The target was a YdhG-like domain-containing protein from Ligilactobacillus, and the binder was an antibody Fv, a pair of heavy and light variable domains. The site was a mostly helical surface with an adjoining loop.

Target sequence: MDQQVTEYIARIDDQDHQLIFHDLISWMLTEFPDLTLEYKWNQPMFTHHGTFIIGFSVATKHFTVAPEMRTFAHFLTQIEALKLKHGKKTFQIQFGKDIPYDLLREMINYTFDDKKDVTTFWDKRTIGE

Starting antibody: VH: QVQLQESGPGLVKPSETLSLTCTVSGFEVGIIALHWVRQAPGKGLEWLGVISLRGDTEYNTPFTSRLTISVDTSKNQFSLKLSSVTAADTAVYYCARFAGDDENHWGQGTLVTVSS VL: EIVLTQSPDFQSVTPKEKVTITCRASQSIIFSLHWYQQKPDQSPKLLIKHTSKLESGIPSRFSGSGSGTDFTLTINSLEAEDAATYYCQQRLDKQVTFGQGTKLEIK

Modelled complex:
């Protein structure tokens, strides 16, 4: 595991939150061996061959999931159906609530396919095209 | 319900290639990573490698020159090939899914004997 | 490369005793340690994932603890069916390793 991500996890004050977030990162690495774990902009993120796939950040009572706009828009109905708090392109998972692993799996697989021809770190395409 | 089933010849001659298939049912292979693990008789578990649905692999270092793991999503099948086998490659071979969020799944295992 | 060393290699125990098995990692694996049970002629069965999370359907007499490099599997009141070989497994990153195993025999 990336050393900066290990240090990020160690800085989580609540021991239960630390375990929950560690388990999430470990799950990502186990389920998606084609992803690379990186630490950028003070948060852990996963990339594939130099392209951004998904990022995570920890707050006091939740962690934030950060896809890109195209992926977020594609899954917005499912995010709302699960009653997850969200912003314009991110959503929150409360510590102690069930992690929606099926949603995360679908989002990541969608992003792999949607970005298959993208060569830049960020997706510069607009929603819809 | 996910099920994993190993298949292949039980006997392989030294210096030849060991070839196994893992068939997945109750789940599409296109949404899981699959691991291969082996166990020599009376010995412990030895991880061989993993493949993603997109064909990206990670192999245990001693096996990188002899091991090929592949996937055929149209057949819901994973394959393992181990070249240049010796008696030391005699083992029960498992395919497995190591899930953090749901049930961990293992095949029943298949014994491969390397013998003249 | 992360090496897992279990202790003891073998233990003979009587029913209802508390049993403790340890797993030591050659470098920190944080919480990325999993425990398996294997009975003769069977596939390994996951008991505990992520150090302390009990897998669904596993009896509550099994528990796990630790962090970093030192981990423990505990069976609080051993039953006859717990006679098996136990393996720890690490999945900190993409490379996976197993401990050498601990065989429990019931008298």
């Amino acid at each position: 595991m990336d050393q900066q991500v290990t240090e990020y996890i160690a800085r989580i004050d609540d021991q239960d939150h630390q375990l929950i977030f560690h388990d999430l990162i470990s799950w990502m690495l186990t389920e998606f061996p084609d992803l690379t774990l990186e630490y950028k902009w003070n948060q852990p993120m996963f990339t594939h061959h130099g392209t951004f796939i998904i990022g995570f950040s920890v707050a006091t009572k939740h962690f934030t999931v950060a896809p890109e706009m195209r992926t977020f828009a594609h899954f917005l109905t499912q995010i709302e159906a699960l009653k997850l708090k969200h912003g314009k392109k991110t959503f929150q998972i409360q510590f102690g609530k069930d992690i929606p692993y099926d949603l995360l799996r679908e989002m990541i697989n969608y992003t792999f396919d949607d970005k298959k021809d993208v060569t830049t770190f960020w997706d510069k395409r607009t929603i819809g095209e | 319900q996910v099920q994993l089933q190993e298949s292949g010849p039980g006997l392989v001659k030294p210096s030849e290639t060991l070839s196994l298939t893992c068939t997945v049912s109750g789940f599409e292979v296109g949404i899981i990573a699959l691991h291969w693990v082996r166990q020599a008789p009376g010995k412990g578990l030895e991880w061989l490698g993993v493949i993603s649905l997109r064909g990206d692999t990670e192999y245990n270092t001693p096996f990188t020159s002899r091991l090929t793991i592949s996937v055929d999503t149209s057949k819901n099948q994973f394959s393992l090939k181990l070249s240049s086998v010796t008696a030391a490659d005699t083992a029960v071979y498992y395919c497995a899914r190591f899930a953090g969020d749901d049930e961990n799944h293992w095949g029943q295992g298949t014994l491969v004997t390397v013998s003249s | 490369e992360i090496v897992l060393t279990q202790s003891p290699d073998f233990q003979s125990v009587t029913p209802k005793e508390k049993v403790t098995i340890t797993c030591r990692a050659s470098q920190s694996i944080i919480f990325s340690l999993h425990w398996y049970q294997q009975k003769p002629d069977q596939s390994p069965k996951l008991l505990i994932k992520h150090t302390s999370k009990l897998e669904s359907g596993i009896p509550s007499r099994f528990s796990g603890s630790g962090s970093g490099t030192d981990f423990t599997l505990t069976i609080n009141s051993l039953e006859a069916e717990d006679a098996a070989t136990y393996y720890c497994q690490q999945r900190l990153d993409k490379q996976v390793t197993f401990g050498q195993g601990t065989k429990l025999e019931i008298k």

Residues are numbered sequentially along each chain, not by an antibody scheme. At the start, the heavy chain's binding loops (CDRs) gathered around target E31, P33, D34 and R105, while the light chain reached toward target L19, H22 and D23. All structures and outcomes here came from computation, not measurement. Each round tested one substitution on the incumbent, the best design up to that point.

## Round 1: heavy D56S

Heavy D56, in CDR-H2, lay against target D34, another aspartate. With serine in its place, the design ranked better and became the incumbent. S56 kept the contact and added a hydrogen bond to D34, so the gain probably came from trading repulsion between negative charges for a neutral hydrogen-bonding partner.

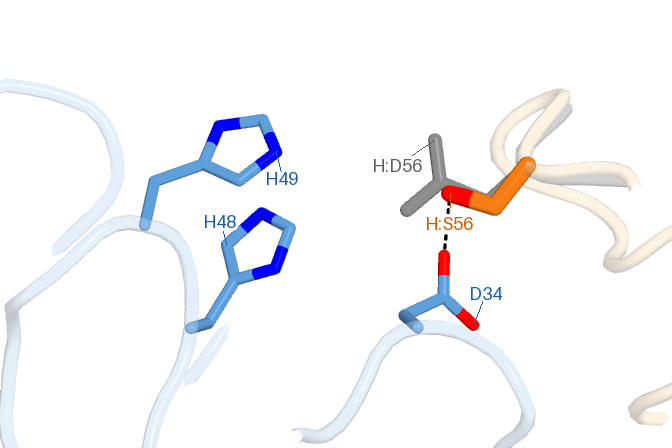
Heavy D56S, with the old side chain in gray, the new one in orange, and target D34, H48 and H49 in blue. Each close-up shows one of several predicted models, with close polar atoms joined by dashes; the text goes by what most predictions agree on, which may be fewer bonds.

## Round 2: light K53R

Light K53, in CDR-L2, had no consistent contact with the target. Arginine was predicted to be tolerated, without improving on the incumbent. It formed a salt bridge to target D23, but heavy D102 lost its bridge to target R105 and heavy D101 lost contact with target Y101. These changes may have canceled out.

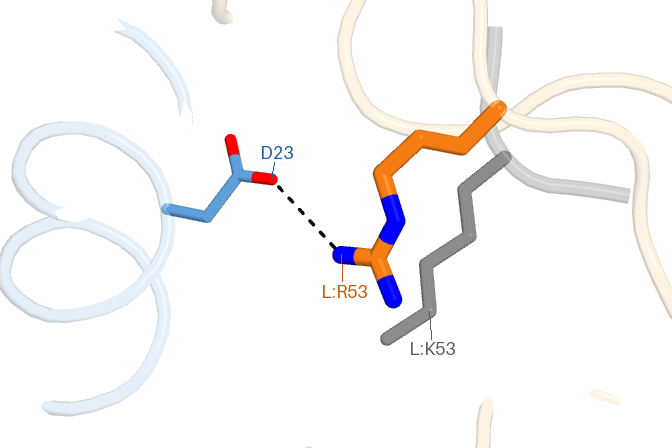
Light K53R beside target D23.

## Round 3: heavy S56N

Heavy S56, hydrogen-bonded to target D34, was changed to asparagine. The design ranked about the same, and serine stayed. Asparagine also touched D34 and hydrogen-bonded to it, suggesting that either compact, neutral polar residue could fill the role.

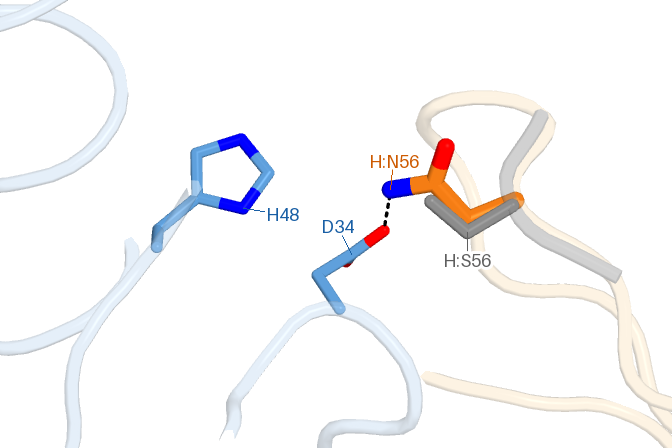
Heavy S56N with target D34 and H48.

## Round 4: heavy R54N

In CDR-H2, heavy R54 rested against target D34 and F112 and hydrogen-bonded to target N109. The asparagine variant ranked far worse and was dropped. Its complex could not be modeled reliably, so there were no new contacts to read. Asparagine can form hydrogen bonds, but it may have lacked the reach and positive charge that suited arginine here.

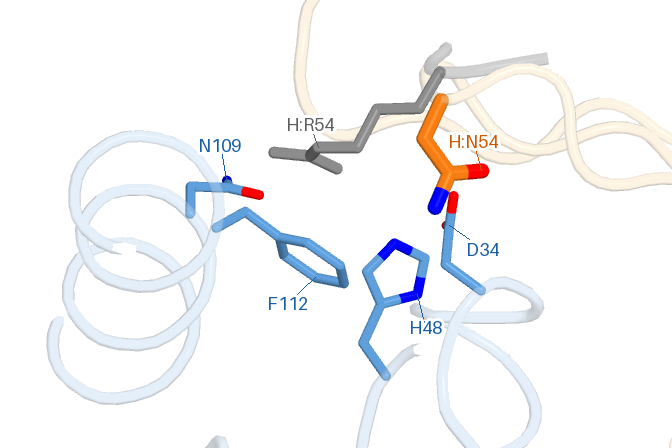
Heavy R54N, laid onto the earlier design's pose, with target D34, H48, N109 and F112.

## Round 5: heavy R54V

Valine, small and hydrophobic, next replaced the same arginine beside target D34, N109 and F112. This design was predicted to bind much more weakly, and R54 was retained. No dependable binding geometry emerged. A nonpolar side chain might suit F112 in principle, but valine was probably too short and could offer N109 no side-chain hydrogen bond.

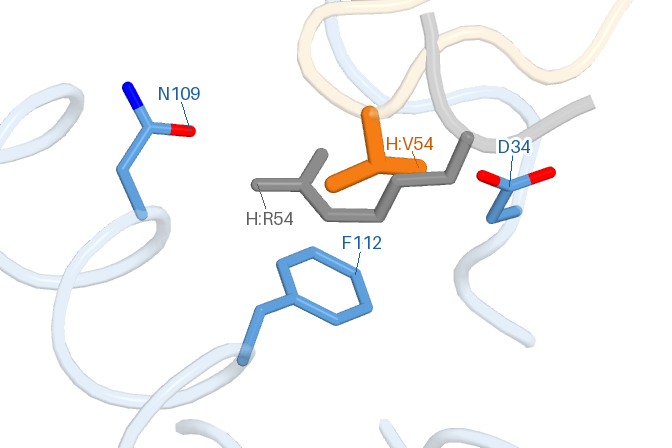
Heavy R54V among target D34, N109 and F112.

## Round 6: heavy R54I

Isoleucine brought a somewhat larger hydrophobic group to heavy position 54, where arginine spanned target D34, N109 and F112. The substitution was predicted to be severely damaging and was discarded. The antibody's placement was again uncertain, but an extra carbon apparently could not stand in for arginine's charged, hydrogen-bonding tip.

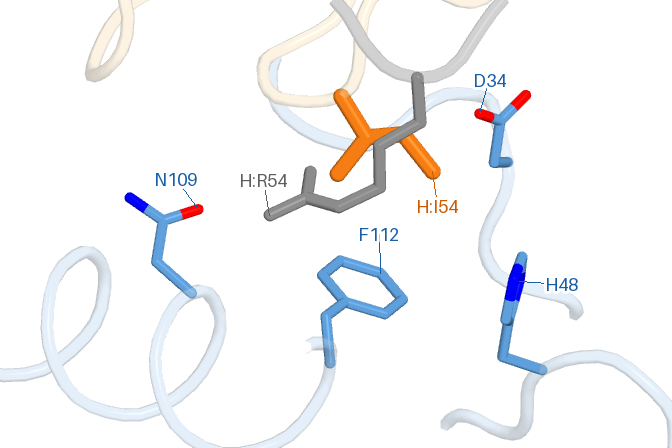
Heavy R54I with target D34, H48, N109 and F112.

## Round 7: light L92Y

Light L92, in CDR-L3, touched target M1. Changing it to tyrosine left the ranking essentially unchanged, so leucine stayed. Y92 still touched M1, made a backbone-to-backbone hydrogen bond with it and hydrogen-bonded to target T6. Elsewhere, light F31 gained a backbone hydrogen bond to target H22, while the bonds from heavy S56 to target D34 and light D93 to target M1 disappeared, perhaps offsetting the gains.

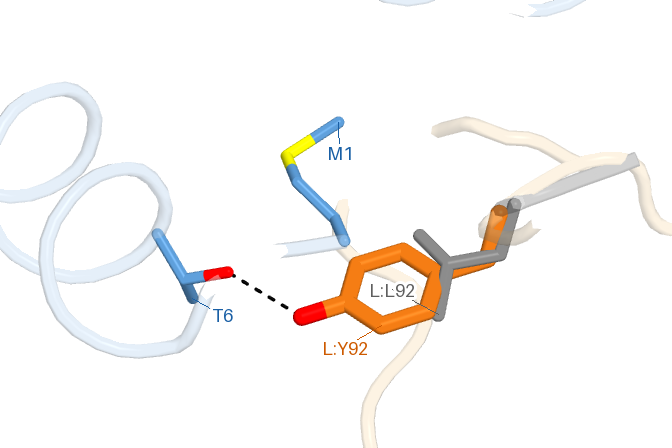
Light L92Y near target M1 and T6.

## Round 8: light F31H

The ring of light F31, in CDR-L1, sat against target L19 and H22. With histidine there, the antibody was predicted to bind more tightly, and the substitution joined heavy D56S in the incumbent.

H31 kept the L19 contact and hydrogen-bonded to target D23. A polar ring plausibly suited this boundary between a hydrophobic residue and an acid. The neighbors shifted too and may have contributed: light L92 gained a backbone hydrogen bond to target S26 and light K94 met target L29, while light I30, S32 and L92 lost interactions with target T6, H22 and M1, respectively.

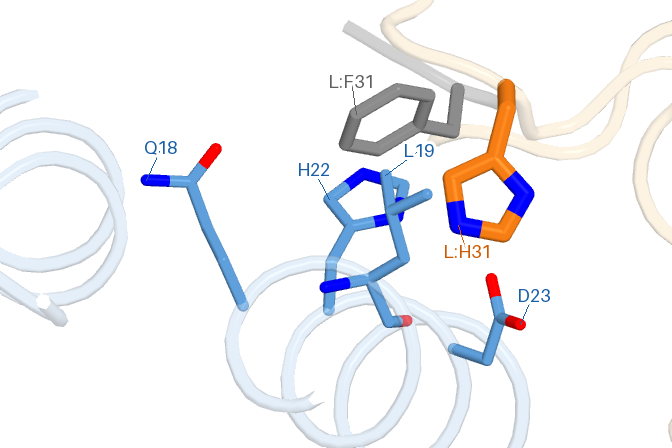
Light F31H with target Q18, L19, H22 and D23.

## Round 9: heavy R54W

In this incumbent, heavy R54 made a salt bridge to target D34 alongside its contacts with target N109 and F112. Tryptophan in its place ranked far worse and was rejected, with no trustworthy model of the complex. Since a large aromatic had fared as poorly as the smaller residues, the position seemed to need arginine's combination of length, charge and hydrogen-bond donors.

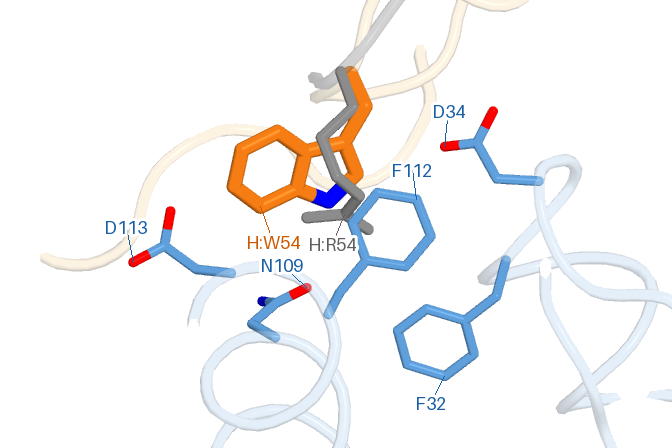
Heavy R54W with target F32, D34, N109, F112 and D113.

## Round 10: light H50R

Light H50, in CDR-L2, leaned on target D23. Arginine was predicted to bind about as tightly and was not adopted. It made a salt bridge to D23, and light H31 also settled against that residue, but the bridge from heavy D102 to target R105 vanished. As in round 2, one charge pair may simply have been exchanged for another.

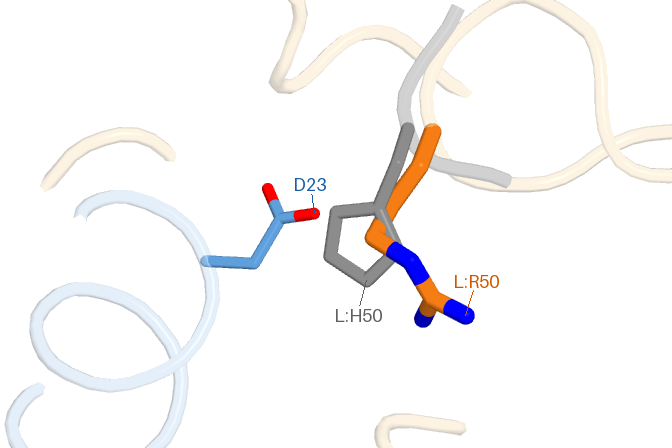
Light H50R next to target D23.

## Round 11: heavy I32Q

Heavy I32, in CDR-H1, nestled against target E31, F32 and R105. Glutamine was predicted to be tolerated but no better, so the incumbent stood. It preserved those contacts and added a hydrogen bond to target N109. That gain may have been balanced by losses elsewhere, including the hydrogen bonds from heavy S56 to target D34 and light L92 to target S26.

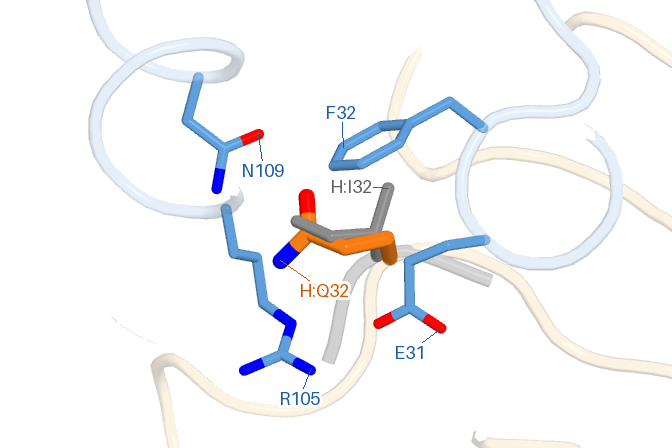
Heavy I32Q with target E31, F32, R105 and N109.

## Round 12: heavy S56K

Lysine put a positive charge at heavy position 56, where serine hydrogen-bonded to target D34. The variant was predicted to bind far more weakly and was set aside. Simple charge matching would have suggested otherwise, and there was no reliable structure to explain the result. The long side chain may have crowded the site or repelled nearby heavy R54.

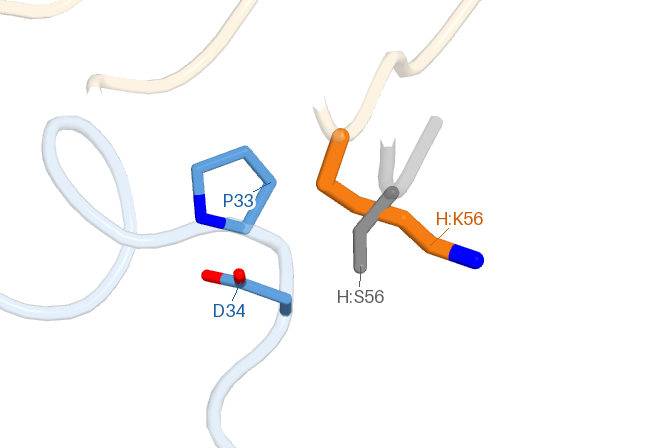
Heavy S56K beside target P33 and D34.

## Round 13: heavy R97E

Heavy R97, in CDR-H3, formed a salt bridge with target E31 but also sat near the positive target R105. Reversing its charge with glutamate was predicted to be highly damaging, and arginine stayed. The bound arrangement became uncertain. Most likely, turning the attraction to E31 into repulsion cost more than any pairing with R105 could repay.

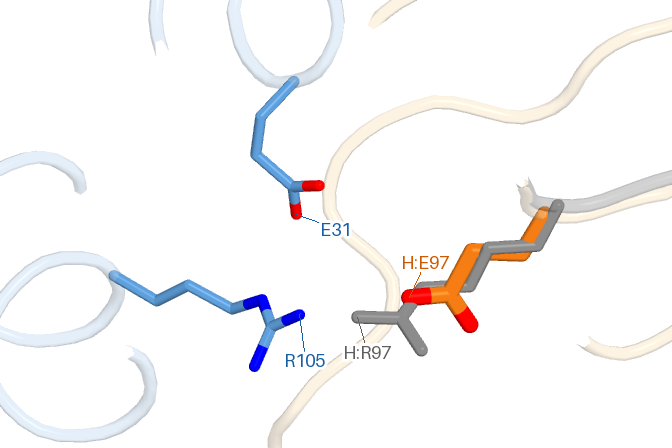
Heavy R97E with target E31 and R105.

## Round 14: heavy H35N

Heavy H35, in CDR-H1, only grazed target T30. The asparagine version ranked level with the incumbent and was not kept. N35 made no persistent contact with the target, consistent with a position that contributed little directly to the interface.

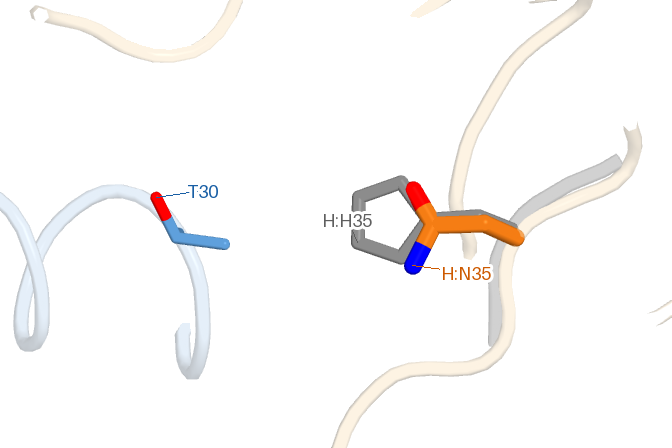
Heavy H35N near target T30.

## Round 15: light K94P

Light K94, in CDR-L3, lay along target L29 and P33 and hydrogen-bonded to the backbone of target P33 and L35. With proline, the design ranked far worse and was dropped. It gave no convincing docked structure. Proline has no donor for those bonds, and its rigid ring may also have distorted the antibody loop.

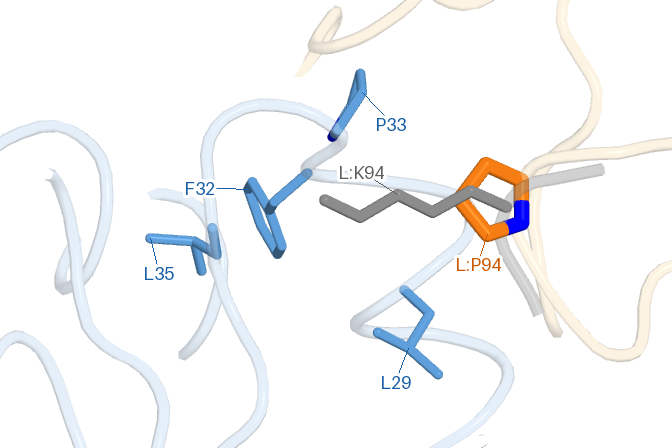
Light K94P with target L29, F32, P33 and L35.

## Round 16: heavy S52H

Heavy S52, in CDR-H2, touched target P33 and hydrogen-bonded to target D34. Histidine was predicted to weaken binding greatly, so serine remained. The variant could not be placed on the target with any certainty. One plausible reason is that the ring was too bulky for a space that had fitted serine closely.

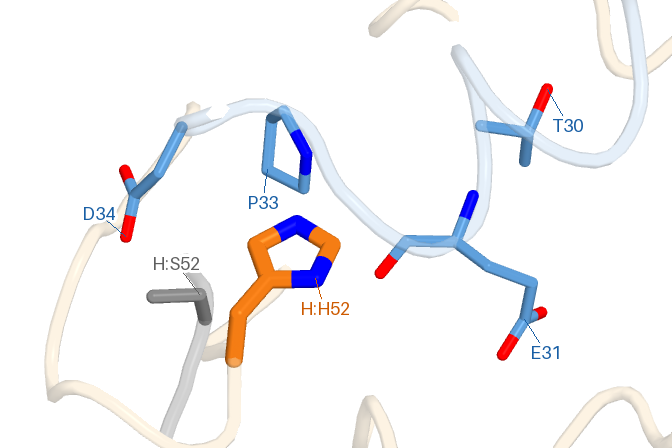
Heavy S52H with target T30, E31, P33 and D34.

## Round 17: heavy A33N

Heavy A33, in CDR-H1, sat against target E31 and P33. Asparagine was predicted to be advantageous and entered the incumbent. In place of alanine's packing, N33 hydrogen-bonded to the backbone of target E31, which a methyl group cannot do, and this probably helped.

The surrounding changes made the credit less certain. Heavy D101 gained packing against target W27, light H31 did so against target D23, and light R91 gained a backbone hydrogen bond to target S26. Meanwhile, heavy D102 lost its salt bridge to target R105, and light H50 lost touch with target D23.

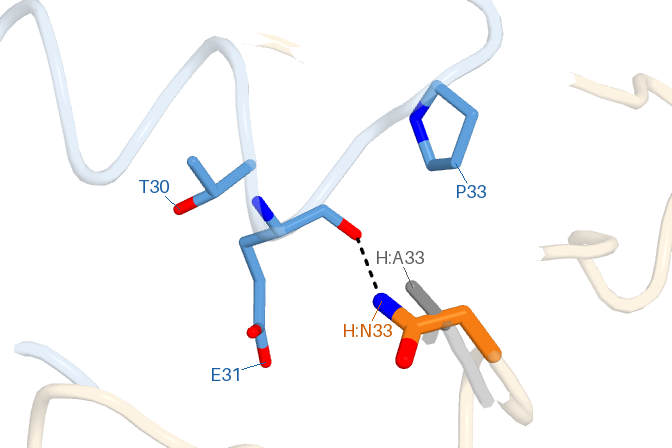
Heavy A33N with target T30, E31 and P33.

## The resulting design

The best design overall carried heavy D56S, light F31H and heavy A33N. It ranked far better than the starting antibody, and its interface was predicted with confidence.

Final antibody: VH: QVQLQESGPGLVKPSETLSLTCTVSGFEVGIINLHWVRQAPGKGLEWLGVISLRGSTEYNTPFTSRLTISVDTSKNQFSLKLSSVTAADTAVYYCARFAGDDENHWGQGTLVTVSS VL: EIVLTQSPDFQSVTPKEKVTITCRASQSIIHSLHWYQQKPDQSPKLLIKHTSKLESGIPSRFSGSGSGTDFTLTINSLEAEDAATYYCQQRLDKQVTFGQGTKLEIK

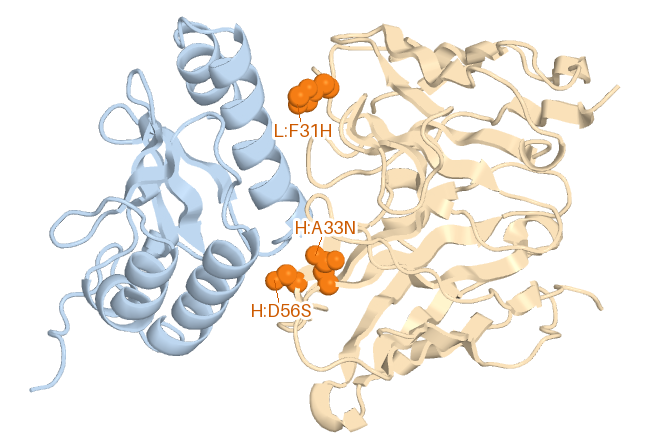
The whole final complex, with the target in pale blue, the antibody in pale orange and the side chains that differ from the start as orange spheres.

## What this target wanted

The predictions favored a close polar fit around target E31 and the loop holding P33 and D34. On the heavy chain, that meant a small serine at 52, a neutral serine or asparagine at 56, and an asparagine at 33 to bond with the target backbone. Heavy R54, spanning target D34, N109 and F112, accepted none of the replacements tried. Heavy R97, paired with target E31, and light K94, bonded to the loop's backbone, also appeared to carry the interface, although each faced only one drastic substitution. Near target L19 and D23, the polar ring of histidine was preferred to phenylalanine at light 31.

The predictions argued against an acid or a lysine at heavy 56, bulk at heavy 52, charge reversal at heavy 97 and proline at light 94. Extra salt bridges to target D23 brought no net benefit. What they favored was keeping the long, basic anchors and fitting modestly sized polar side chains to hydrogen-bonding partners already within reach.